Side-chain changes in a minibinder against a Bacteroidia HPt domain

The target was an HPt (histidine phosphotransfer) domain-containing protein from Bacteroidia. Its site was a mostly helical surface combining exposed hydrophobic side chains, an acidic stretch and a patch of small polar residues.

Target sequence: MTQGKKITDLSYLKEMSGNDNNIIGEMIDIFLEQIPEFEEEISSSFETQNWQELGAIAHKAKSSVRTMGMENSGDCLEQIEQFSKGNLKFELQLKKEKGIEFSPQDEKNWKNVKNETINDIELKHIPELVEEFLKQCPIAKTELEETLGQL

Starting binder, 68 residues: MSSLRALLRELAARLDPLIILAALIAMRDHGFDPDDAEEFAEKFGIDPEEFREVLEELAEIREERRRR

Modelled complex:
Amino acid sequence: MTQGKKITDLSYLKEMSGNDNNIIGEMIDIFLEQIPEFEEEISSSFETQNWQELGAIAHKAKSSVRTMGMENSGDCLEQIEQFSKGNLKFELQLKKEKGIEFSPQDEKNWKNVKNETINDIELKHIPELVEEFLKQCPIAKTELEETLGQL
Amino acid sequence: MSSLRALLRELAARLDPLIILAALIAMRDHGFDPDDAEEFAEKFGIDPEEFREVLEELAEIREERRRR
């Protein structure tokens, strides 16, 4: 029975790089430098209900964690992203119903979300997903620092 | 490769990590040739036009830094 199951998995990076420790190490270093940005921007965007920003940072972080093989973190971020897009679409629909003209940013956002399903995502679940992601960040940091030292 | 790695880090806040990975591999094996973009983009599942633009940007940045 395995103990201490890791949340990071570098199999993808090893396969794509041909087990090149310089490339693997560079990708890890970049990710470690980005973690504080992900933590800060996700927390802030969620607290302020800035759905455009939350969707954007969740999308970026999702790509980064999946490159590190963090599938559970990626699933959390994907749901956060979908929630953000649904709320942004809902806000833009309200503007249209009230006759408020779209700004250039509103037009750009509308093109991004107009085909989204206004989701039935349980609002109670989203704070838990944000909390879960934020808890995973320091764990990933510790795992990747150990891996980096072994390269 | 270390100076080019530093350039990639400067762009990291703006680049998709798969694009960064693809760029590192392209630099190791092929250099910054935008004509390789579609092959690499298909391999890594990234947008070939976006990757081509990144390779062009990196090639221009590399040339400007050589002149300094």

The structures and binding outcomes described here were all computed, and none was measured.

At the start, the binder's first helix laid Arg5 and Arg9 against target Glu26, Asp29 and Glu33. Its second helix covered target Tyr12, Leu13, Ile23 and Met27, with Pro17 beside target Ser63 and Ser64 and Arg28 paired with target Asp20. Lys43 and Phe44, on the third helix, rested against target Met16. Each round made several swaps in the best binder so far, called the working design, and was compared with it. Residues belong to the binder unless marked as the target's.

Round 1. Lysine in place of Arg5, arginine in place of Pro17 and phenylalanine in place of Lys43 were predicted to diminish binding greatly. The complex could not be placed reliably, so the new contacts were unknown. Pro17 had fitted against target Ser63 and Ser64, where a long arginine may have lacked room, although the other swaps could also have contributed.

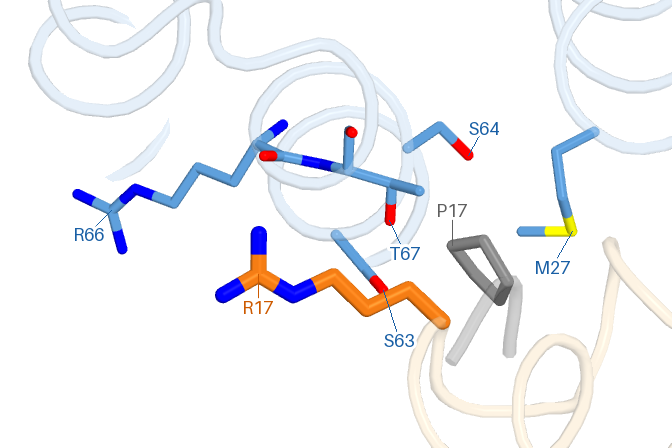
Arginine in place of Pro17 near target Ser63, Ser64 and Thr67, with the old side chain gray, the new one orange and target residues blue. These views use one predicted model apiece and draw its polar contacts as dashes; the text goes by what most predictions agree on, which may be fewer bonds.

Round 2. With proline in place of Arg9, phenylalanine in place of Asp16 and tyrosine in place of Phe44, the design ranked far worse. Arg9's salt bridges to the acidic stretch vanished, and Tyr44 did not keep the contact with target Met16. Phe16, in the loop, did reach target Lys60. Proline lacks a backbone amide hydrogen and may also have distorted the first helix.

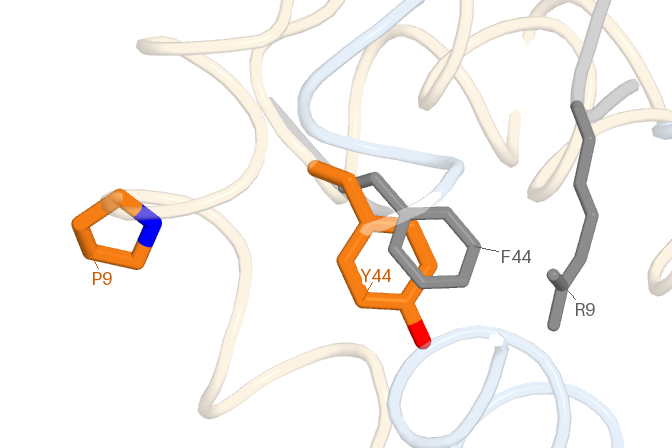
Proline in place of Arg9 and tyrosine in place of Phe44, with the old binder laid onto the new pose and no target residue near enough to draw.

Round 3. Tryptophan in place of both Arg14 and Arg28, with glutamine in place of Asp16, sharply reduced predicted binding. No dependable pose emerged. Arg14 and Asp16 had only grazed the target, whereas Arg28 had paired with target Asp20 and hydrogen-bonded to the backbone of target Ser17. A bulky, neutral ring there was a plausible source of harm.

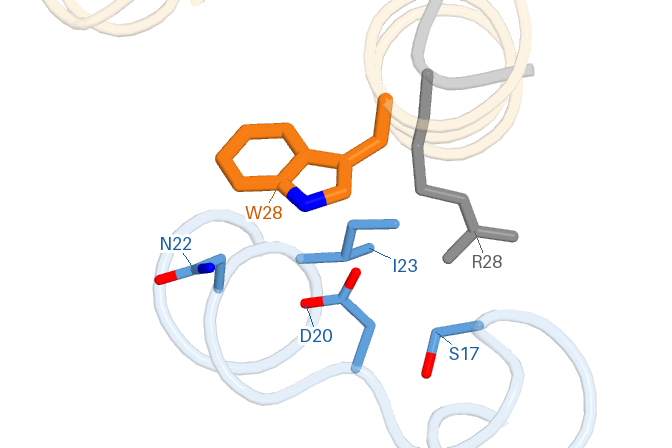
Tryptophan in place of Arg28, beside target Ser17, Asp20 and Ile23.

Round 4. Lysine in place of both Arg9 and Arg28, with valine in place of Ile25, left predicted binding essentially unchanged. Lys28 preserved the bonds to target Ser17 and Asp20, and Val25 remained peripheral. Lys9 gave up the arginine's salt bridges, but Arg5 gained one to target Asp29, perhaps compensating. The starting binder remained the working design.

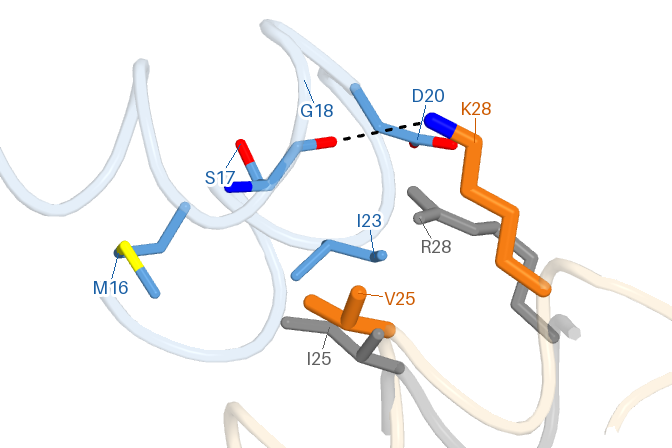
Lysine in place of Arg28 and valine in place of Ile25, near target Met16, Ser17, Asp20 and Ile23.

Round 5. Arginine in place of Leu24, valine in place of Ile25 and leucine in place of Phe44 ranked much worse. On the second helix, Arg24 formed a salt bridge to target Glu26 but lost leucine's contact with target Met27, while Arg5 and Arg9 let go of that glutamate. Leu44 still touched target Met16, though it may have been a poor substitute for an aromatic ring. The contacts singled out no cause.

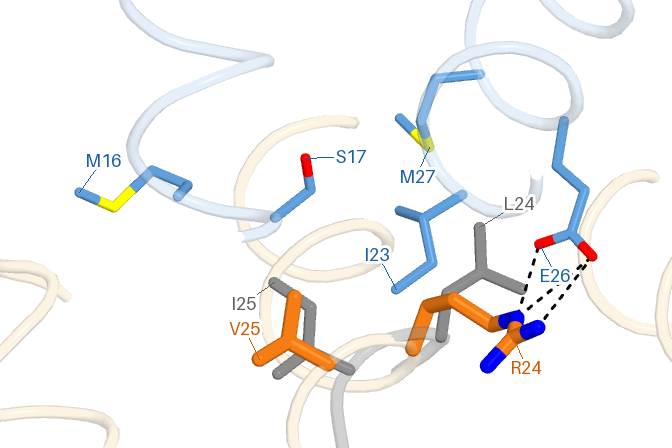
Arginine in place of Leu24 and valine in place of Ile25, near target Met16, Ile23, Glu26 and Met27.

Round 6. Alanine in place of Arg9, phenylalanine in place of Ala13 and tryptophan in place of Phe44 were predicted to diminish binding. Ala9 could form no salt bridge and merely brushed target Glu33. Phe13 leaned on target Glu37, and that position's backbone hydrogen bond to target Lys60 was lost, so the larger residue may have shifted the helix end. Trp44 stayed against target Met16.

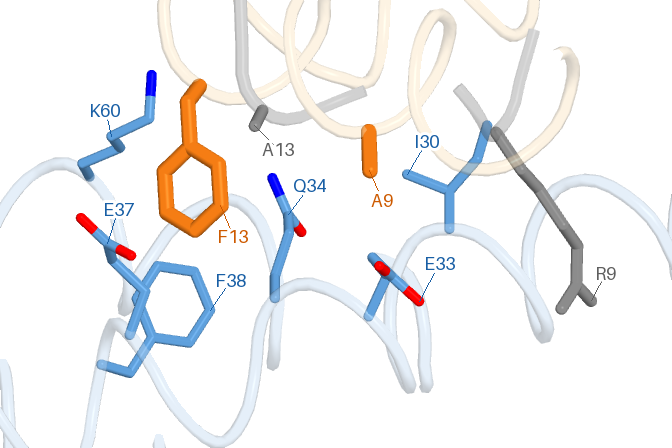
Alanine in place of Arg9 and phenylalanine in place of Ala13, with the old binder laid onto the new pose, near target Glu33, Glu37 and Lys60.

Round 7. Histidine in place of Ala12, glutamate in place of Arg28 and leucine in place of Phe44 reduced predicted binding severely. The binder's position became uncertain. Ala12 had nestled against target Ile30 with its backbone bonded to target Gln34, probably leaving little space for a ring. Glu28 would also have presented a negative charge to target Asp20.

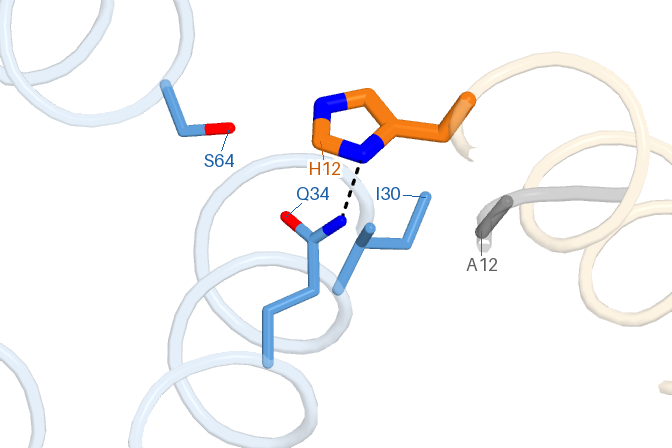
Histidine in place of Ala12, beside target Ile30, Gln34 and Ser64.

Round 8. Alanine in place of Pro17, glutamate in place of Leu18 and valine in place of Ile25 were predicted to boost binding. Ala17 made a backbone hydrogen bond to target Ser63 and lay against target Ser64 and Thr67. Glu18 exchanged leucine's contact with target Tyr12 for a hydrogen bond to target Ser63 and contact with target Thr67. Val25 changed little. The start of the second helix thus seemed better matched to this hydroxyl-rich patch, though no swap could be credited alone. All three entered the working design.

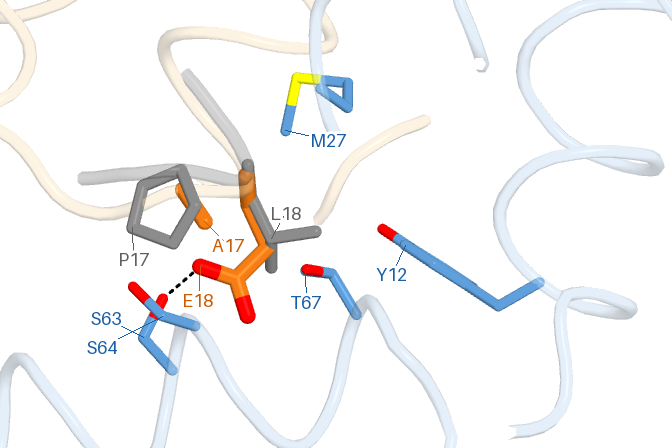
Alanine in place of Pro17 and glutamate in place of Leu18, near target Tyr12, Ser63, Ser64 and Thr67.

Round 9. Methionine in place of Leu24, histidine in place of Arg28 and glutamate in place of Phe44 ranked far worse. No trustworthy pose was obtained. Histidine, shorter and mostly neutral, was unlikely to maintain the salt bridge to target Asp20, and glutamate put a charge where a ring had covered target Met16. Either could have outweighed the conservative swap at position 24.

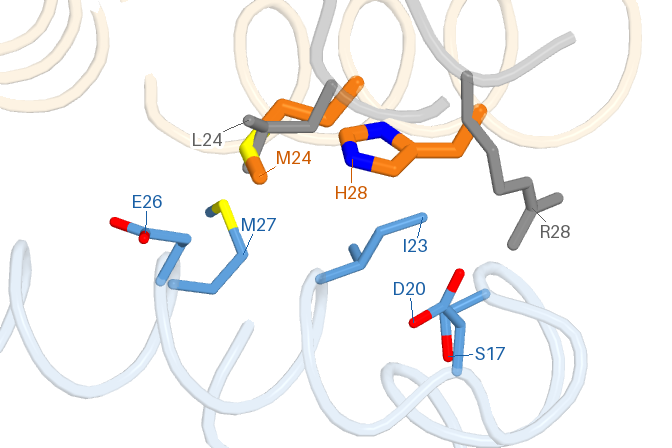
Methionine in place of Leu24 and histidine in place of Arg28, near target Asp20, Ile23, Glu26 and Met27.

Round 10. Predicted binding fell steeply with aspartate in place of Arg14, tyrosine in place of Val25 and lysine in place of Arg28. Tyr25 pressed on target Met16, and Lys28 kept its bond to target Ser17 but lost target Asp20. Asp14 made no lasting contact, and backbone bonds to target Gln34 and Lys60 disappeared. Since Lys28 had been tolerated in round 4, the tyrosine's bulk or the charge reversal seemed the likelier cause.

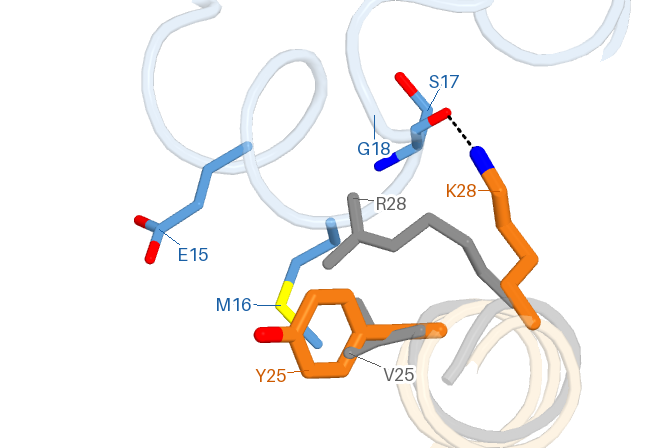
Lysine in place of Arg28 and tyrosine in place of Val25, with the old binder laid onto the new pose, near target Met16 and Ser17.

Round 11. Serine in place of Ala13, valine in place of Ala17 and alanine in place of Val25 were predicted to diminish binding substantially. Val17 kept the backbone bond to target Ser63 but touched target Met27 instead of Ser64. Ser13 stayed marginal, and Ala25 met target Met16. Ala12 and Leu15 lost their backbone bonds to the target, suggesting that the branched valine may have nudged the neighboring segment away.

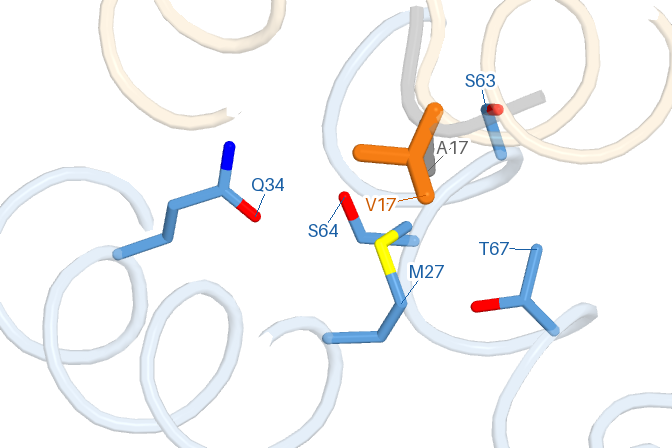
Valine in place of Ala17, among target Met27, Ser63, Ser64 and Thr67.

Round 12. Glutamine in place of both Leu15 and Arg28, with threonine in place of Glu18, ranked worse. Gln28 still touched target Ile23 but bonded to neither target Ser17 nor Asp20. The shorter Thr18 lost the hydrogen bond to target Ser63, and the loop's bonds to target His59 and Lys60 went too. Polar attachments at both ends of the second helix had therefore loosened, a likely explanation.

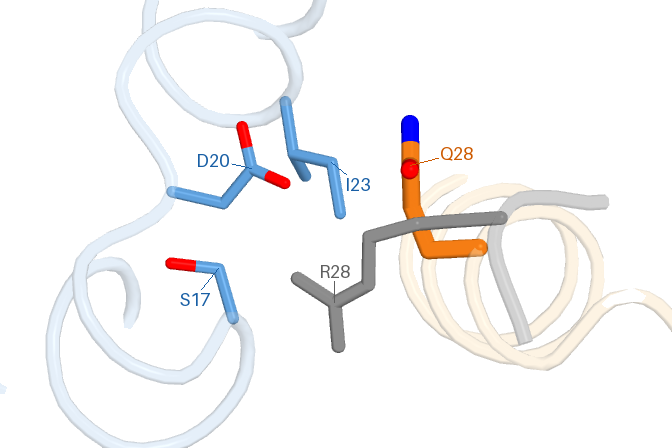
Glutamine in place of Arg28, near target Ser17, Asp20 and Ile23.

Round 13. With proline in place of Ala13, isoleucine in place of Glu18 and threonine in place of Val25, predicted binding was reduced. Ile18 could bond to target Ser63 only through its backbone and no longer rested on target Thr67, consistent with a hydrophobic residue suiting this polar patch poorly. Pro13 made a backbone bond to target Lys60 as Leu15 lost one, and Thr25 remained at the edge.

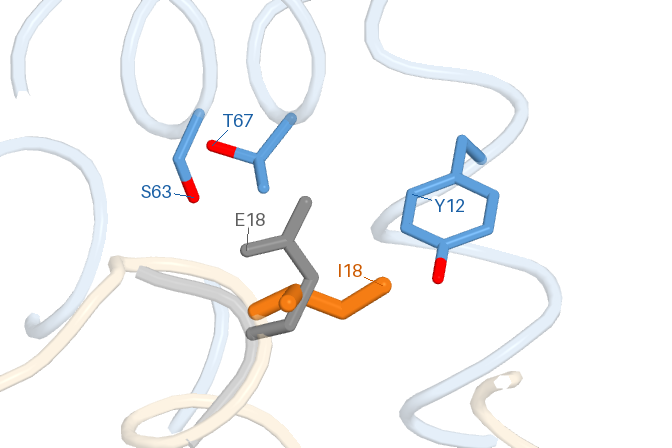
Isoleucine in place of Glu18, near target Tyr12, Ser63 and Thr67.

Round 14. Proline in place of Ser3, arginine in place of Leu24 and glutamate in place of Asp36 improved predicted binding. Only Arg24 touched the target: it lay along target Ile23 and took over the salt bridge to target Glu26 from Arg5, giving up target Met27. A long, positively tipped side chain appeared to suit this boundary between hydrophobic and acidic surface, although the remote swaps may have helped. Arg24 had made the same contacts in round 5, so the loss there probably reflected Leu44 or the different background. All three swaps were carried forward.

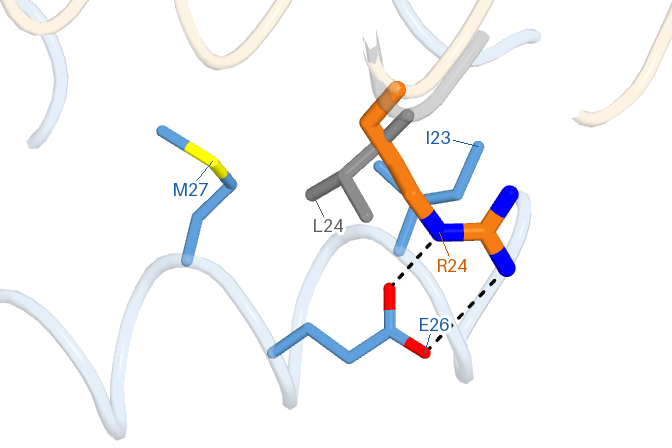
Arginine in place of Leu24, beside target Ile23, Glu26 and Met27.

Round 15. Leucine in place of both Pro34 and Ala59, with glutamate in place of Asp35, ranked far worse. These positions, in the third and fourth helices, had no stable target contact before or after, so the interface offered no explanation. An effect on the binder's own fold was possible.

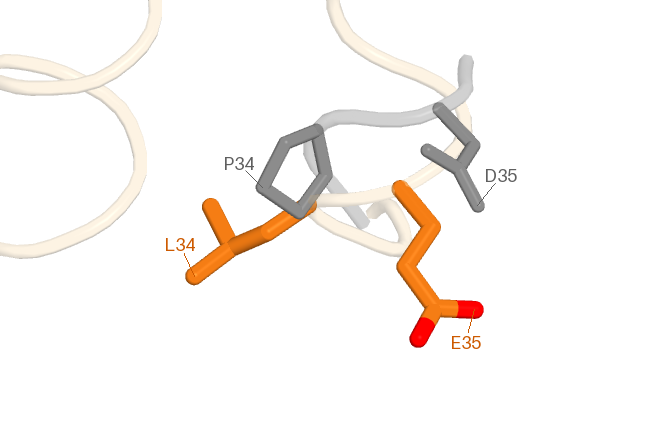
Leucine in place of Pro34 and glutamate in place of Asp35, with no target residue within drawing range.

Round 16. Aspartate in place of Leu8, lysine in place of Arg24 and arginine in place of Phe44 caused a large drop in predicted binding. Leu8 had lain against target Glu26 and Ile30, so Asp8 brought like charges together. Arg44 abandoned target Met16, and Glu18 lost its side-chain bond to target Ser63. Lys24 retained the salt bridge to target Glu26, making the charges introduced at formerly hydrophobic positions the stronger suspects.

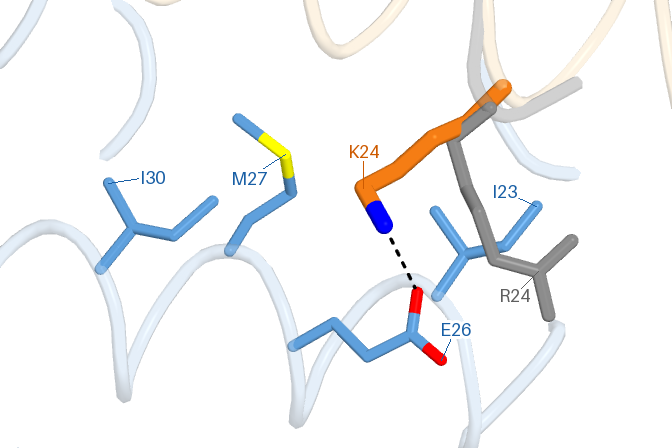
Lysine in place of Arg24, near target Ile23, Glu26, Met27 and Ile30.

Round 17. Methionine in place of Leu4, tyrosine in place of Arg5 and leucine in place of Arg9 ranked about level with the working design. The salt bridges to target Asp29 and Glu33 were gone, but Tyr5 spread across target Glu26, Asp29 and Ile30 and hydrogen-bonded to the aspartate's backbone. Leu9 covered target Ile30 and Glu33, while Met4 stayed peripheral. Packing apparently substituted for charge pairing. The swaps were not kept.

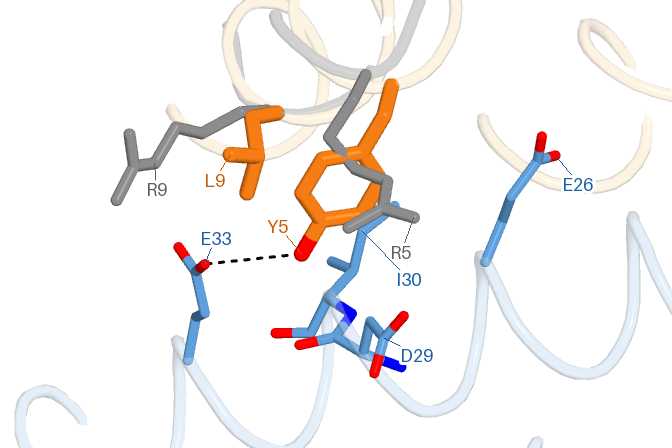
Tyrosine in place of Arg5 and leucine in place of Arg9, against target Glu26, Asp29, Ile30 and Glu33.

Round 18. Leucine in place of Asp16, valine in place of Ile20 and isoleucine in place of Lys43 were predicted to diminish binding strongly. The resulting pose was too uncertain to interpret. Leucine's side chain could not reproduce Asp16's hydrogen bond to target His59, and valine offered less surface to target Met27. The effect on the contact between position 43 and target Met16 was unknown.

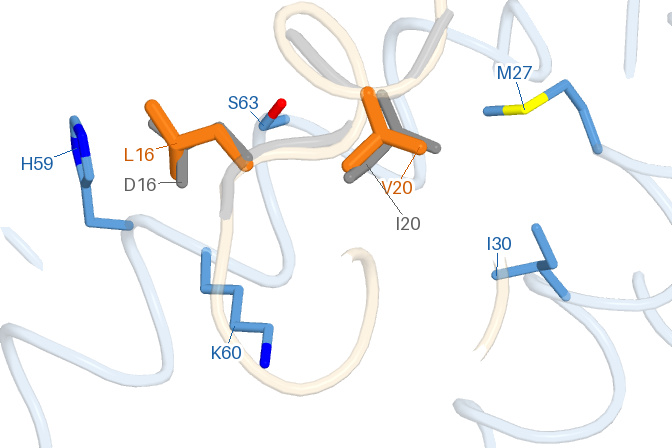
Leucine in place of Asp16 and valine in place of Ile20, near target Met27, His59 and Ser63.

Round 19. Serine in place of Ala17, histidine in place of Glu18 and leucine in place of Arg24 ranked much worse. Ser17 added a hydrogen bond to target Thr67, but His18 only skimmed the patch and lost the bond to target Ser63. Leu24 regained target Met27, returning the target Glu26 salt bridge to Arg5. Together the swaps undid contacts gained in both accepted rounds, which may explain the decline.

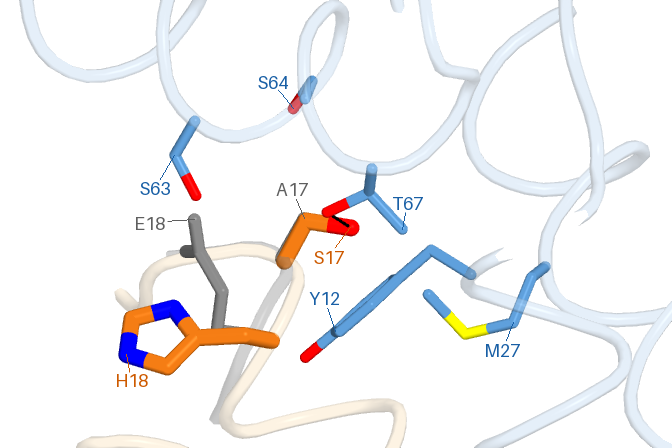
Serine in place of Ala17 and histidine in place of Glu18, near target Tyr12, Ser63, Ser64 and Thr67.

The best design overall came from round 14. It carried Pro3, Ala17, Glu18, Arg24, Val25 and Glu36, ranked better than the starting binder and had a confidently predicted interface.

Final binder: MSPLRALLRELAARLDAEIILAARVAMRDHGFDPDEAEEFAEKFGIDPEEFREVLEELAEIREERRRR

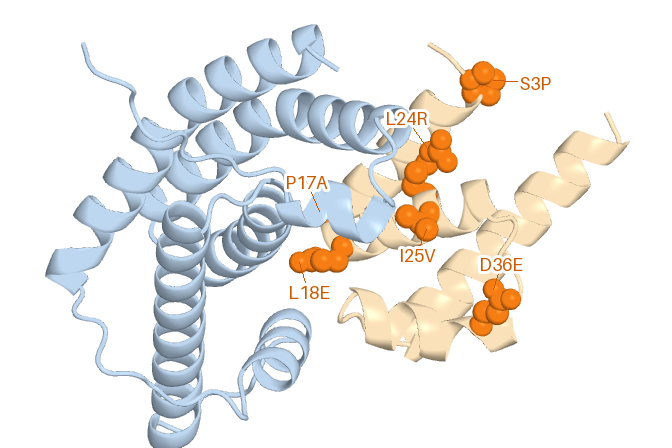
The whole final complex, with the target pale blue, the binder pale orange and side chains differing from the start as orange spheres.

Because swaps always came in groups, the preferences of individual positions remained inferences. The predictions favored a hydrophobic center, with Ile20 and Leu21 over target Met27, Leu21 also reaching target Tyr12, Leu13 and Met16, Leu8 on target Ile30, and Phe44 and Lys43 against target Met16. At the start of the second helix they favored a small alanine at 17, flanked by Asp16 and Glu18 as hydrogen-bond partners for target His59 and Ser63. Further along, they favored long cationic side chains at 24 and 28, facing target Glu26 and Asp20. Alanines at 12 and 13 appeared to let the backbone approach target Gln34 and Lys60, while positions 5 and 9 accepted either arginines or large neutral residues that packed well.

The predictions disfavored designs with more bulk at 12, 13 or 17, an acid at 8, a neutral or negative residue at 28, or any tested replacement of Asp16, Glu18 or Phe44. They also cautioned against proline in the middle of the first helix, and against assuming that positions away from the target could be changed freely.